Designing a nanobody against an Lrp-like regulator from Snodgrassella

A site built from helix, loop and strand poses a mixed chemical problem. Its polar groups are content in water and need new partners if covered, while its nonpolar patches call for a close fit. Here that site belongs to a putative Lrp-like transcriptional regulator from Snodgrassella, and the binder is a 120-residue nanobody. Every structure and every effect on binding below is a computer prediction, not a measurement.

Target sequence, possibly a single domain: MIERFTVAEHYPSEQFITIYMDNSRFAEFEQLVSSFAAVQAIYKITGDGCYFIHASFAVQELEQFLQQITLYARYKVNHSLRKVL

Starting binder: QVQLQESGGGLVQPGGSLRLSCAASGSDIRLFLMGWYRQTPGNQRELVATITGSGRINYADSLKGRFTISRENAENTVYLQMNSLKPEDTAIYYCKYVDRYGDTALIGYWGQGTQVTVSS

In silico complex, binder last:
Amino acid sequence: MIERFTVAEHYPSEQFITIYMDNSRFAEFEQLVSSFAAVQAIYKITGDGCYFIHASFAVQELEQFLQQITLYARYKVNHSLRKVL
Amino acid sequence: QVQLQESGGGLVQPGGSLRLSCAASGSDIRLFLMGWYRQTPGNQRELVATITGSGRINYADSLKGRFTISRENAENTVYLQMNSLKPEDTAIYYCKYVDRYGDTALIGYWGQGTQVTVSS
């Protein structure tokens, strides 16, 4: 149990969100994402996906964020387990 | 690197007004968005208002009409005019600056925060 992590109690909760745009409203999307307090950075990326978002949402806040971005994109959310560096 | 200086907070009576300012300084400032957020103990930071480099403004719905964001073009300074203040507006107000870093990233920076207290 010592080596098991919970999102809320032992480490900062962070998310890494890959964005797959469904339309061409890129500037509107970037403005929307940048307006959320918990968003630390958003990157345009190569490869599979259009953007990569680094954020630190609380649980309810993440749900609200995801509901708003569905107008623009599909997404994949990875939660941090442990910050290595 | 970007540094943010907030000012203008303090104690005010209900119905009063305050004007917050936030100045961004540093090398190679490429403004994408600046704004104000507020936080009460035990809660998440919530949006108050933002303004983009092109002047596009967004407010939290509940605050529209009482609060006005504006930007001083030549100085990378934003202001928040807060009118008709209520006790529930009591919070730490944070400035956020979103820098346009090349074509690859938008990166957010936070100020230290300024306390606003609305109390009789």
């Amino acid at each position: 149990m010592i080596e098991r992590f919970t999102v809320a109690e032992h480490y900062p909760s962070e998310q890494f969100i890959t964005i797959y745009m469904d339309n061409s409203r890129f500037a509107e999307f970037e403005q929307l994402v940048s307006s959320f307090a918990a968003v630390q950075a958003i990157y345009k990326i190569t490869g599979d996906g259009c953007y990569f978002i680094h954020a630190s949402f609380a649980v309810q806040e993440l749900e609200q964020f995801l509901q708003q971005i569905t107008l623009y994109a599909r997404y994949k959310v990875n939660h941090s387990l442990r910050k290595v560096l | 690197q970007v540094q943010l200086q907030e000012s203008g907070g303090g104690l005010v009576q209900p119905g009063g007004s305050l004007r917050l300012s936030c100045a961004a300084s540093g090398s190679d400032i490429r403004l994408f968005l600046m704004g104000w957020y507020r936080q009460t103990p035990g809660n998440q930071r919530e949006l108050v208002a933002t303004i983009t480099g092109s002047g596009r403004i967004n407010y939290a719905d509940s605050l529209k009409g009482r609060f006005t964001i504006s930007r001083e073009n030549a100085e990378n300074t934003v202001y928040l005019q807060m009118n008709s203040l209520k006790p529930e507006d009591t919070a730490i107000y944070y400035c956020k600056y979103v820098d346009r870093y090349g074509d690859t990233a938008l990166i957010g920076y936070w100020g230290q925060g300024t306390q606003v207290t609305v109390s009789s």

Numbering runs sequentially along each chain rather than by an antibody scheme. Residues belong to the binder unless marked as the target's, and CDR1, CDR2 and CDR3 are its variable loops. Each candidate is built from and compared with the baseline, the best design so far. The starting binder has no reliable placement on the target, so its contacts are unknown.

Do F to Y at position 32 in CDR1, with L to I at position 106 and I to V at position 107 in CDR3, undermine the baseline's modelled binding?

Prediction: Yes, they undermine it. The replacements are chemically conservative, but this candidate also lacks a reliable placement, so contacts cannot explain the decline. The baseline stays.

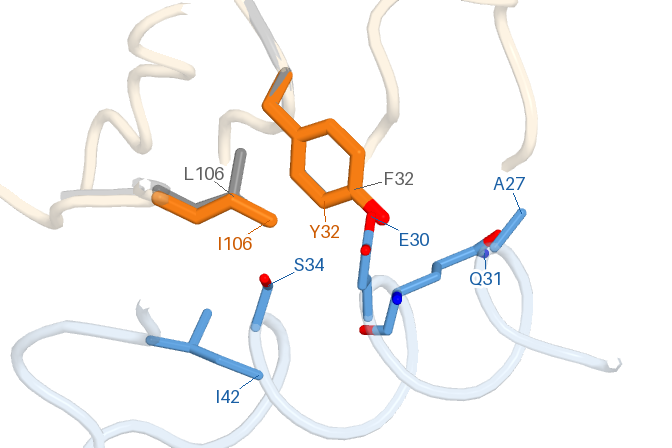
L to I at position 106 and F to Y at position 32 near target E30, Q31, S34 and I42, with old side chains gray, new ones orange and target residues blue. Here and below, any dashes link polar atoms that lie close in one sampled model; the text counts only contacts that most of the models share.

Is the target predicted to be held more firmly after R to V at position 56 in CDR2, with T to L at position 104, L to N at position 106 and I to T at position 107 in CDR3?

Prediction: No, less firmly. The placement remains uncertain, no single replacement can be blamed, and none is kept.

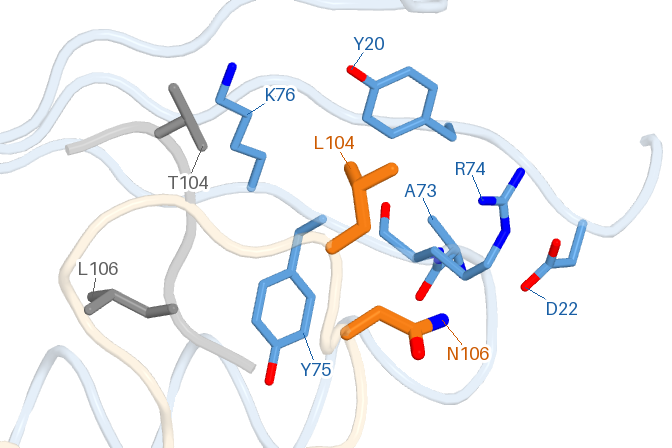
L to N at position 106 and T to L at position 104 near target Y20, D22, R74 and Y75, with the old binder laid onto the new pose.

Is computed binding lower or higher after S to D at position 54, in CDR2?

Prediction: Much higher. The binder now settles into a definite position, yet D54 makes no consistent contact with the target. Its negative charge might influence the loop's shape, but the contacts do not explain the gain. This becomes the baseline.

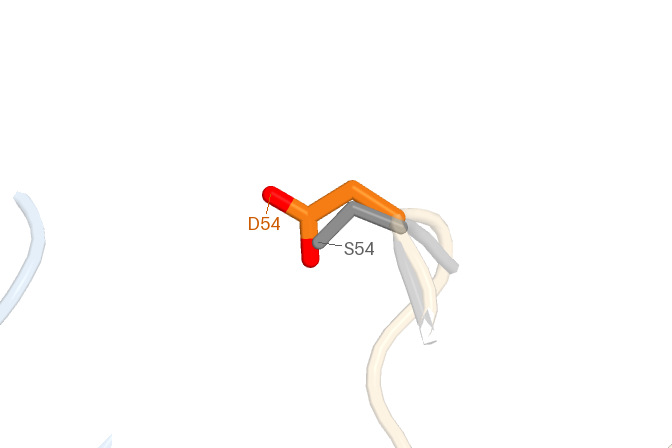
S to D at position 54, with no target residue close enough to draw.

R56 grazes target Q31, D99 in CDR3 has no regular partner, and G108 in CDR3 hydrogen-bonds backbone to backbone with target Q40. Do R to T at position 56, D to I at position 99 and G to A at position 108 improve predicted binding?

Prediction: Yes. A108 keeps the backbone bond and also rests against target Q40, while T56 and I99 make no lasting contact. L33 now meets target S34, although K96 loses a bond to the backbone of target V39. Alanine may add packing and stiffen the chain, but the credit belongs to the group, and all three carry forward.

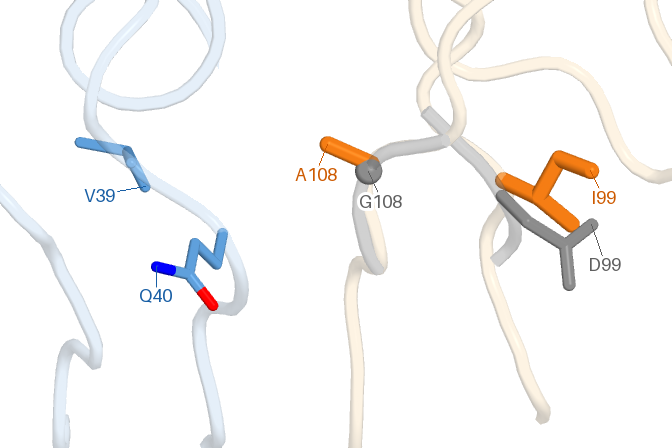
G to A at position 108 and D to I at position 99, with target V39 and Q40.

R30 in CDR1 has no stable contact with the target. Does R to S at position 30 affect modelled binding?

Prediction: It doesn't appear to. Serine finds no partner either, so the position probably contributes little. The baseline keeps R30.

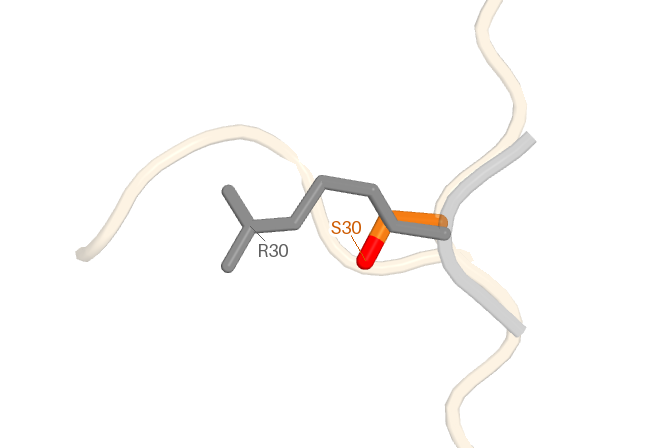
R to S at position 30, with no target residue within drawing range.

L106 lies against target E30 and I42 and shares a backbone hydrogen bond with I42. Does L to A at position 106 undermine what the baseline is predicted to do well?

Prediction: Yes, severely. The binder loses its defined placement. Alanine has the same backbone groups, so the likely cause is the missing leucine bulk between the target's helix and strand. L106 stays.

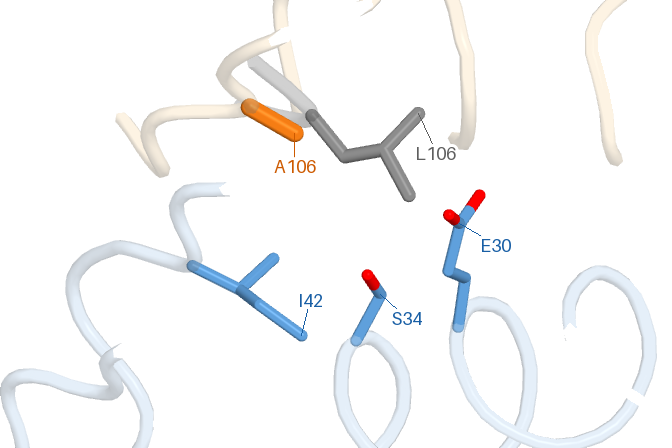
L to A at position 106 beside target E30, S34 and I42.

G53 and T56 in CDR2 have no consistent target contacts, and R100 in CDR3 forms a salt bridge with target E30. Is the modelled grip firmer after G to S at position 53, T to S at position 56 and R to E at position 100?

Prediction: No, far less firm. None of the new residues engages the target, the salt bridge disappears, and I107 leaves target A41. Reversing the charge near an acidic residue is a plausible cause, though not tested alone. The set is dropped.

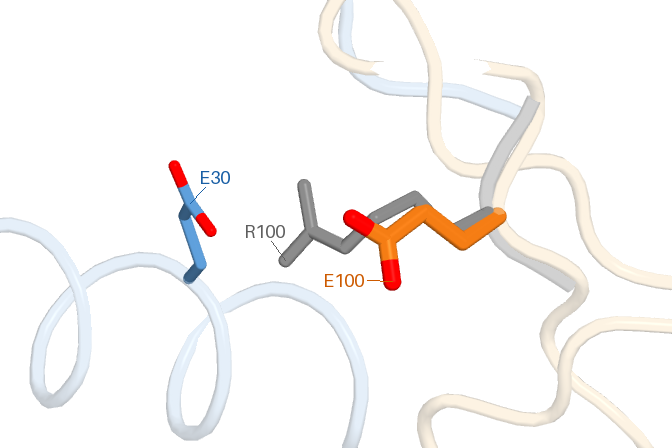
R to E at position 100, with target E30.

L33 in CDR1 touches target S34, T52 in CDR2 touches target Q31, T104 pairs its backbone with target K44, and L106 sits against target E30 and I42. Is computed binding lower or higher after L to M at position 33, T to S at position 52, T to M at position 104 and L to R at position 106?

Prediction: Much lower. No dependable arrangement remains. Leucine's earlier importance makes position 106 a suspect, but every replacement here alters an interface residue. The baseline stands.

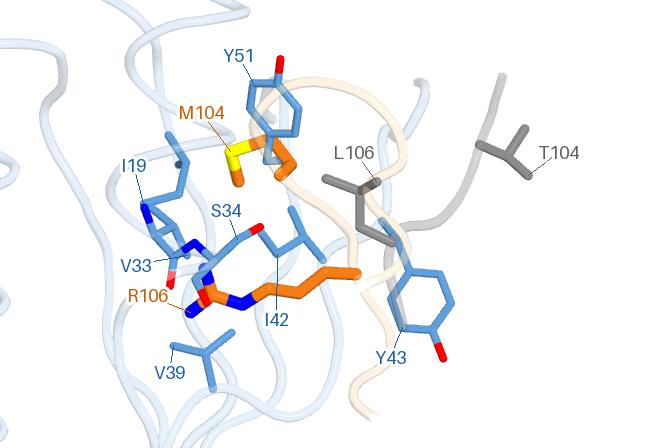
L to R at position 106 and T to M at position 104 near target V33, S34, I42 and Y43, with the variant laid onto the earlier pose.

I29, L31 and G53 have no regular partners, while L33 touches target S34. Do I to G at position 29, L to I at position 31, L to M at position 33 and G to S at position 53 improve predicted binding?

Prediction: Yes. M33 reaches target Q31 as well as S34, and D54 gains a hydrogen bond to target Q31. Longer, flexible methionine may fit the helix better, though the other replacements could act through loop shape without touching the target. All four enter the baseline.

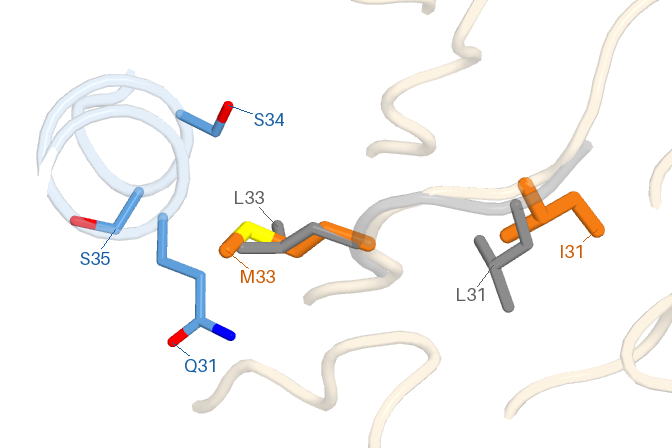
L to M at position 33 and L to I at position 31, with target Q31, S34 and S35.

R100 still forms its salt bridge with target E30. Does R to V at position 100 affect modelled binding?

Prediction: It seems to: binding weakens. Short, uncharged valine makes no lasting contact, and L106 also loses touch with target E30. Together with the glutamate candidate, this suggests that the positive charge and reach of arginine matter. R100 remains.

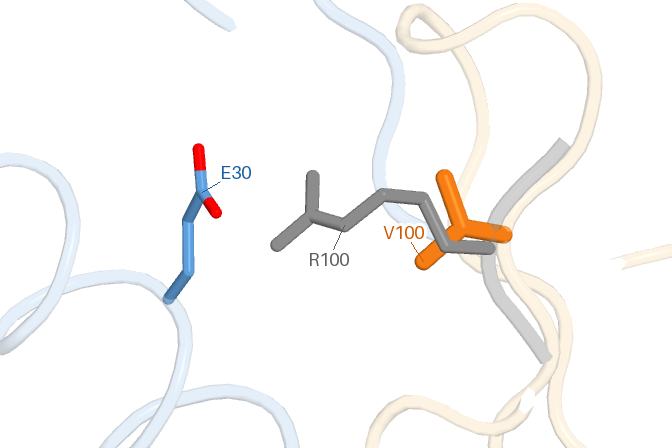
R to V at position 100, with target E30.

F32 covers target E30, Q31 and S34, D54 bonds to target Q31, D103 in CDR3 brushes target K44, and L106 spans target E30 and I42. Do F to Y at position 32, D to Y at position 54, D to N at position 103 and L to R at position 106 undermine the baseline's predicted hold?

Prediction: Yes, greatly. Y32 bonds to the backbone of target Q31 but leaves target E30, Y54 has no partner, and N103 still only brushes the target. R106 keeps its contacts with target I42 and forms a salt bridge to target E30, while R100 loses its own. Framework Y37 and I107 lose packing on target S35 and A41, respectively. The new bridge may merely displace the old one. Nothing is kept.

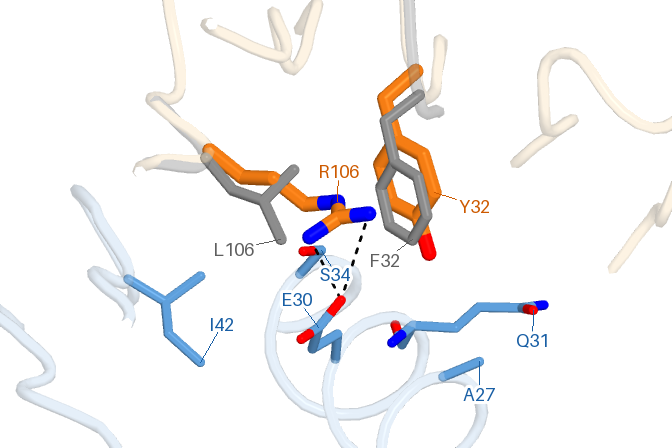
L to R at position 106 and F to Y at position 32 near target E30, Q31, S34 and I42.

F32, D54 and D103 have the contacts just described, and I107 rests on target A41 and Y43. Is the target predicted to be bound more firmly after F to H at position 32, D to H at position 54, D to Y at position 103 and I to M at position 107?

Prediction: No, much less firmly. H32 only skims the helix, H54 loses the hydrogen bond, and Y37 no longer packs against target S35. M107 retains isoleucine's partners and Y103 stays marginal, so the damage probably lies along the helix. The baseline is unchanged.

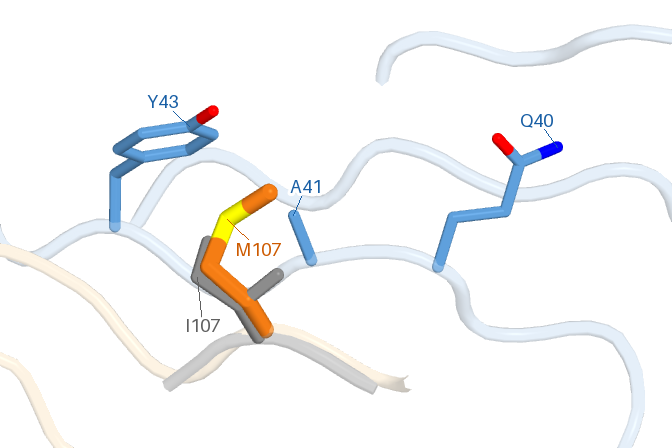
I to M at position 107, with target Q40, A41 and Y43.

F32 lies on the target helix, D103 and T104 meet target K44, and L106 contacts target E30 and I42. Is computed binding lower or higher after F to L at position 32, D to S at position 103, T to I at position 104 and L to V at position 106?

Prediction: Far lower. The binder's position becomes uncertain. Smaller side chains at positions 32 and 106 may leave gaps, though neither is tested alone. The candidate is set aside.

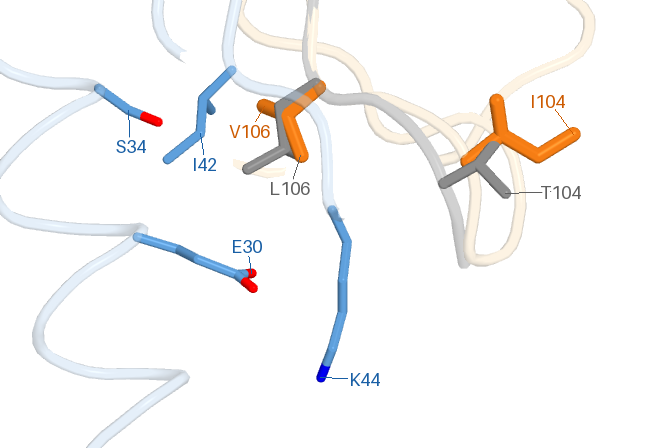
L to V at position 106 and T to I at position 104 near target E30, S34, I42 and K44.

K96, at the base of CDR3, hydrogen-bonds to the backbone of target S34 and F36. Does K to L at position 96 improve predicted binding?

Prediction: No, it makes binding far worse, and no trustworthy placement survives. Lysine probably satisfies carbonyl oxygens exposed at the end of the helix, which a leucine side chain cannot do. K96 stays.

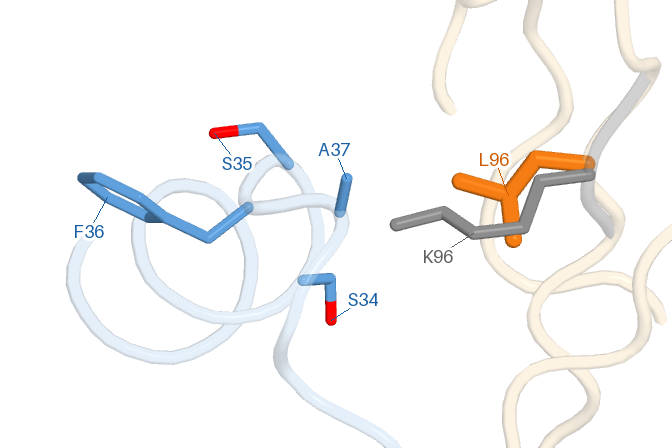
K to L at position 96 near target S34, S35, F36 and A37, with the variant laid onto the earlier pose.

D103 grazes target K44, L106 meets target E30 and I42, and I107 meets target A41 and Y43. Do D to N at position 103, L to V at position 106 and I to Q at position 107 affect modelled binding?

Prediction: They seem to: binding weakens sharply, and the binder cannot be placed reliably. Shortening one hydrophobic side chain while making its neighbor polar may loosen the fit along the strand. None carries forward.

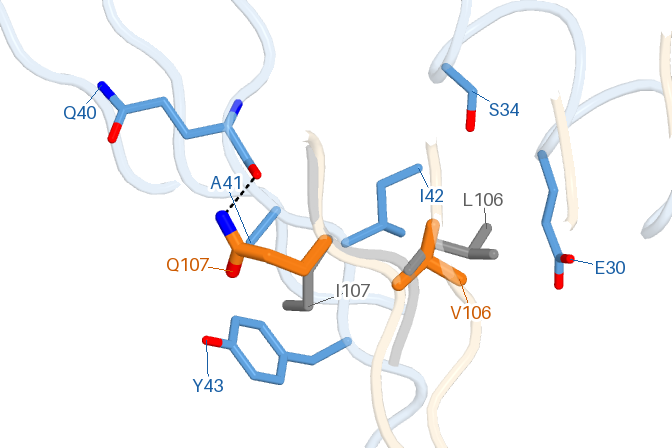
L to V at position 106 and I to Q at position 107 near target E30, A41, I42 and Y43.

F32 and T52 both touch target Q31, and L106 sits between target helix and strand. Do F to L at position 32, T to S at position 52 and L to F at position 106 undermine the baseline's predicted fit?

Prediction: Yes, heavily. The arrangement is again unresolved. Position 106 may need leucine's shape as well as bulk, although the other replacements could be responsible. The baseline holds.

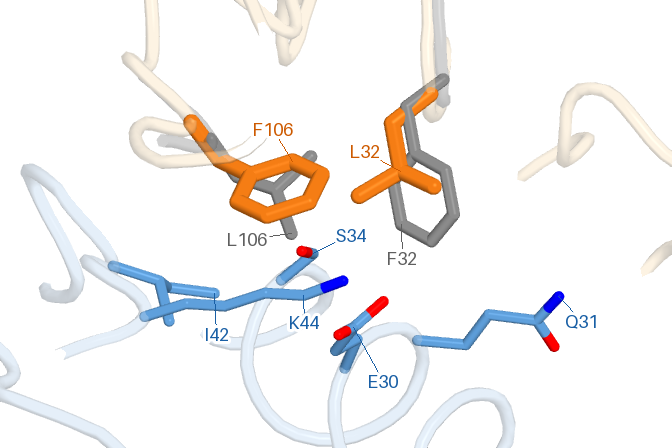
L to F at position 106 and F to L at position 32 near target E30, Q31, S34 and I42.

F32 presses against target E30, Q31 and S34. Does F to Y at position 32, on its own, leave the target more firmly bound in the model?

Prediction: No, about as firmly. Y32 gives up target E30, keeps the other packing and bonds to the backbone of target Q31. T52 takes over from D54 in hydrogen-bonding to target Q31, and T56 now touches that residue. These exchanges apparently balance, and F32 is retained.

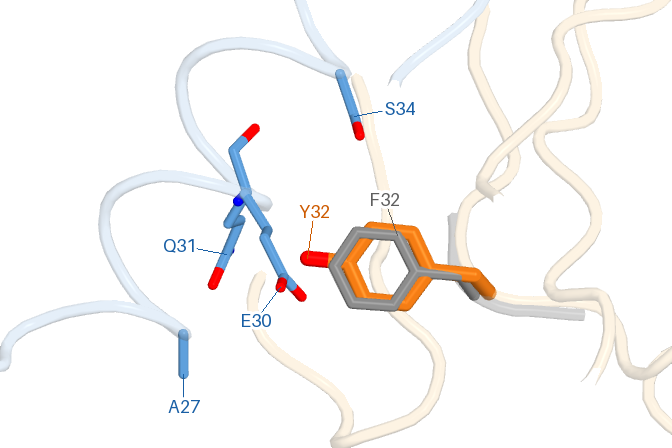
F to Y at position 32 beside target A27, E30, Q31 and S34.

A108 touches target Q40 and pairs with its backbone. Is computed binding lower or higher after A to Q at position 108?

Prediction: Much lower. Q108 keeps those contacts, packs against target V39 and bonds to the backbone of target A37 and V39. However, K96 loses its bond to target F36, and framework Q44 leaves target A58. The larger side chain may shift the binder at a cost its new contacts cannot repay. A108 stays.

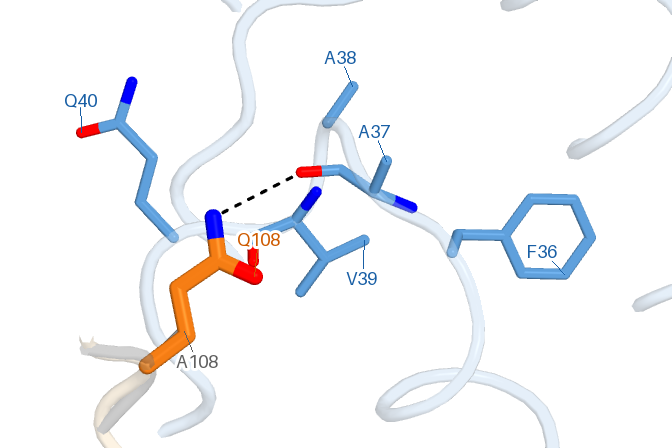
A to Q at position 108 near target F36, A37, V39 and Q40.

The best design overall carries G29, I31, M33, S53, D54, T56, I99 and A108. It has a confidently modelled interface and is predicted to bind far better than the start.

Final binder: QVQLQESGGGLVQPGGSLRLSCAASGSDGRIFMMGWYRQTPGNQRELVATITSDGTINYADSLKGRFTISRENAENTVYLQMNSLKPEDTAIYYCKYVIRYGDTALIAYWGQGTQVTVSS

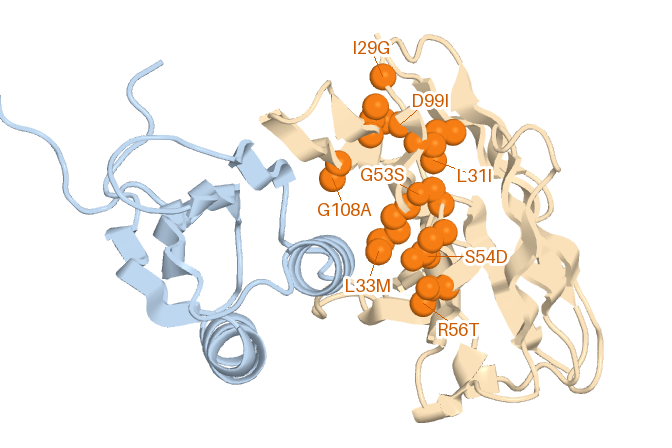
The whole final complex, with the target pale blue, the binder pale orange and side chains that differ from the start as orange spheres.

The predictions favor a binder that runs CDR3 along the target strand, pairing the backbones of T104, L106 and A108 with target K44, I42 and Q40. They favor leucine at position 106, a hydrophobic side chain at position 107 over target A41 and Y43, and a small one at position 108.

Along the helix, they favor phenylalanine or tyrosine at position 32, lysine at position 96 for the target backbone, and arginine at position 100 for target E30. Aspartate at position 54 brings a large predicted gain, while the support for methionine at position 33 comes only from a group of replacements. Framework Y37, Q44 and W110 complete the interface but are untested. The predictions argue against shrinking L106, removing the charge of K96 or R100, and enlarging A108 to glutamine, since extra contacts need not make up for disturbing existing ones.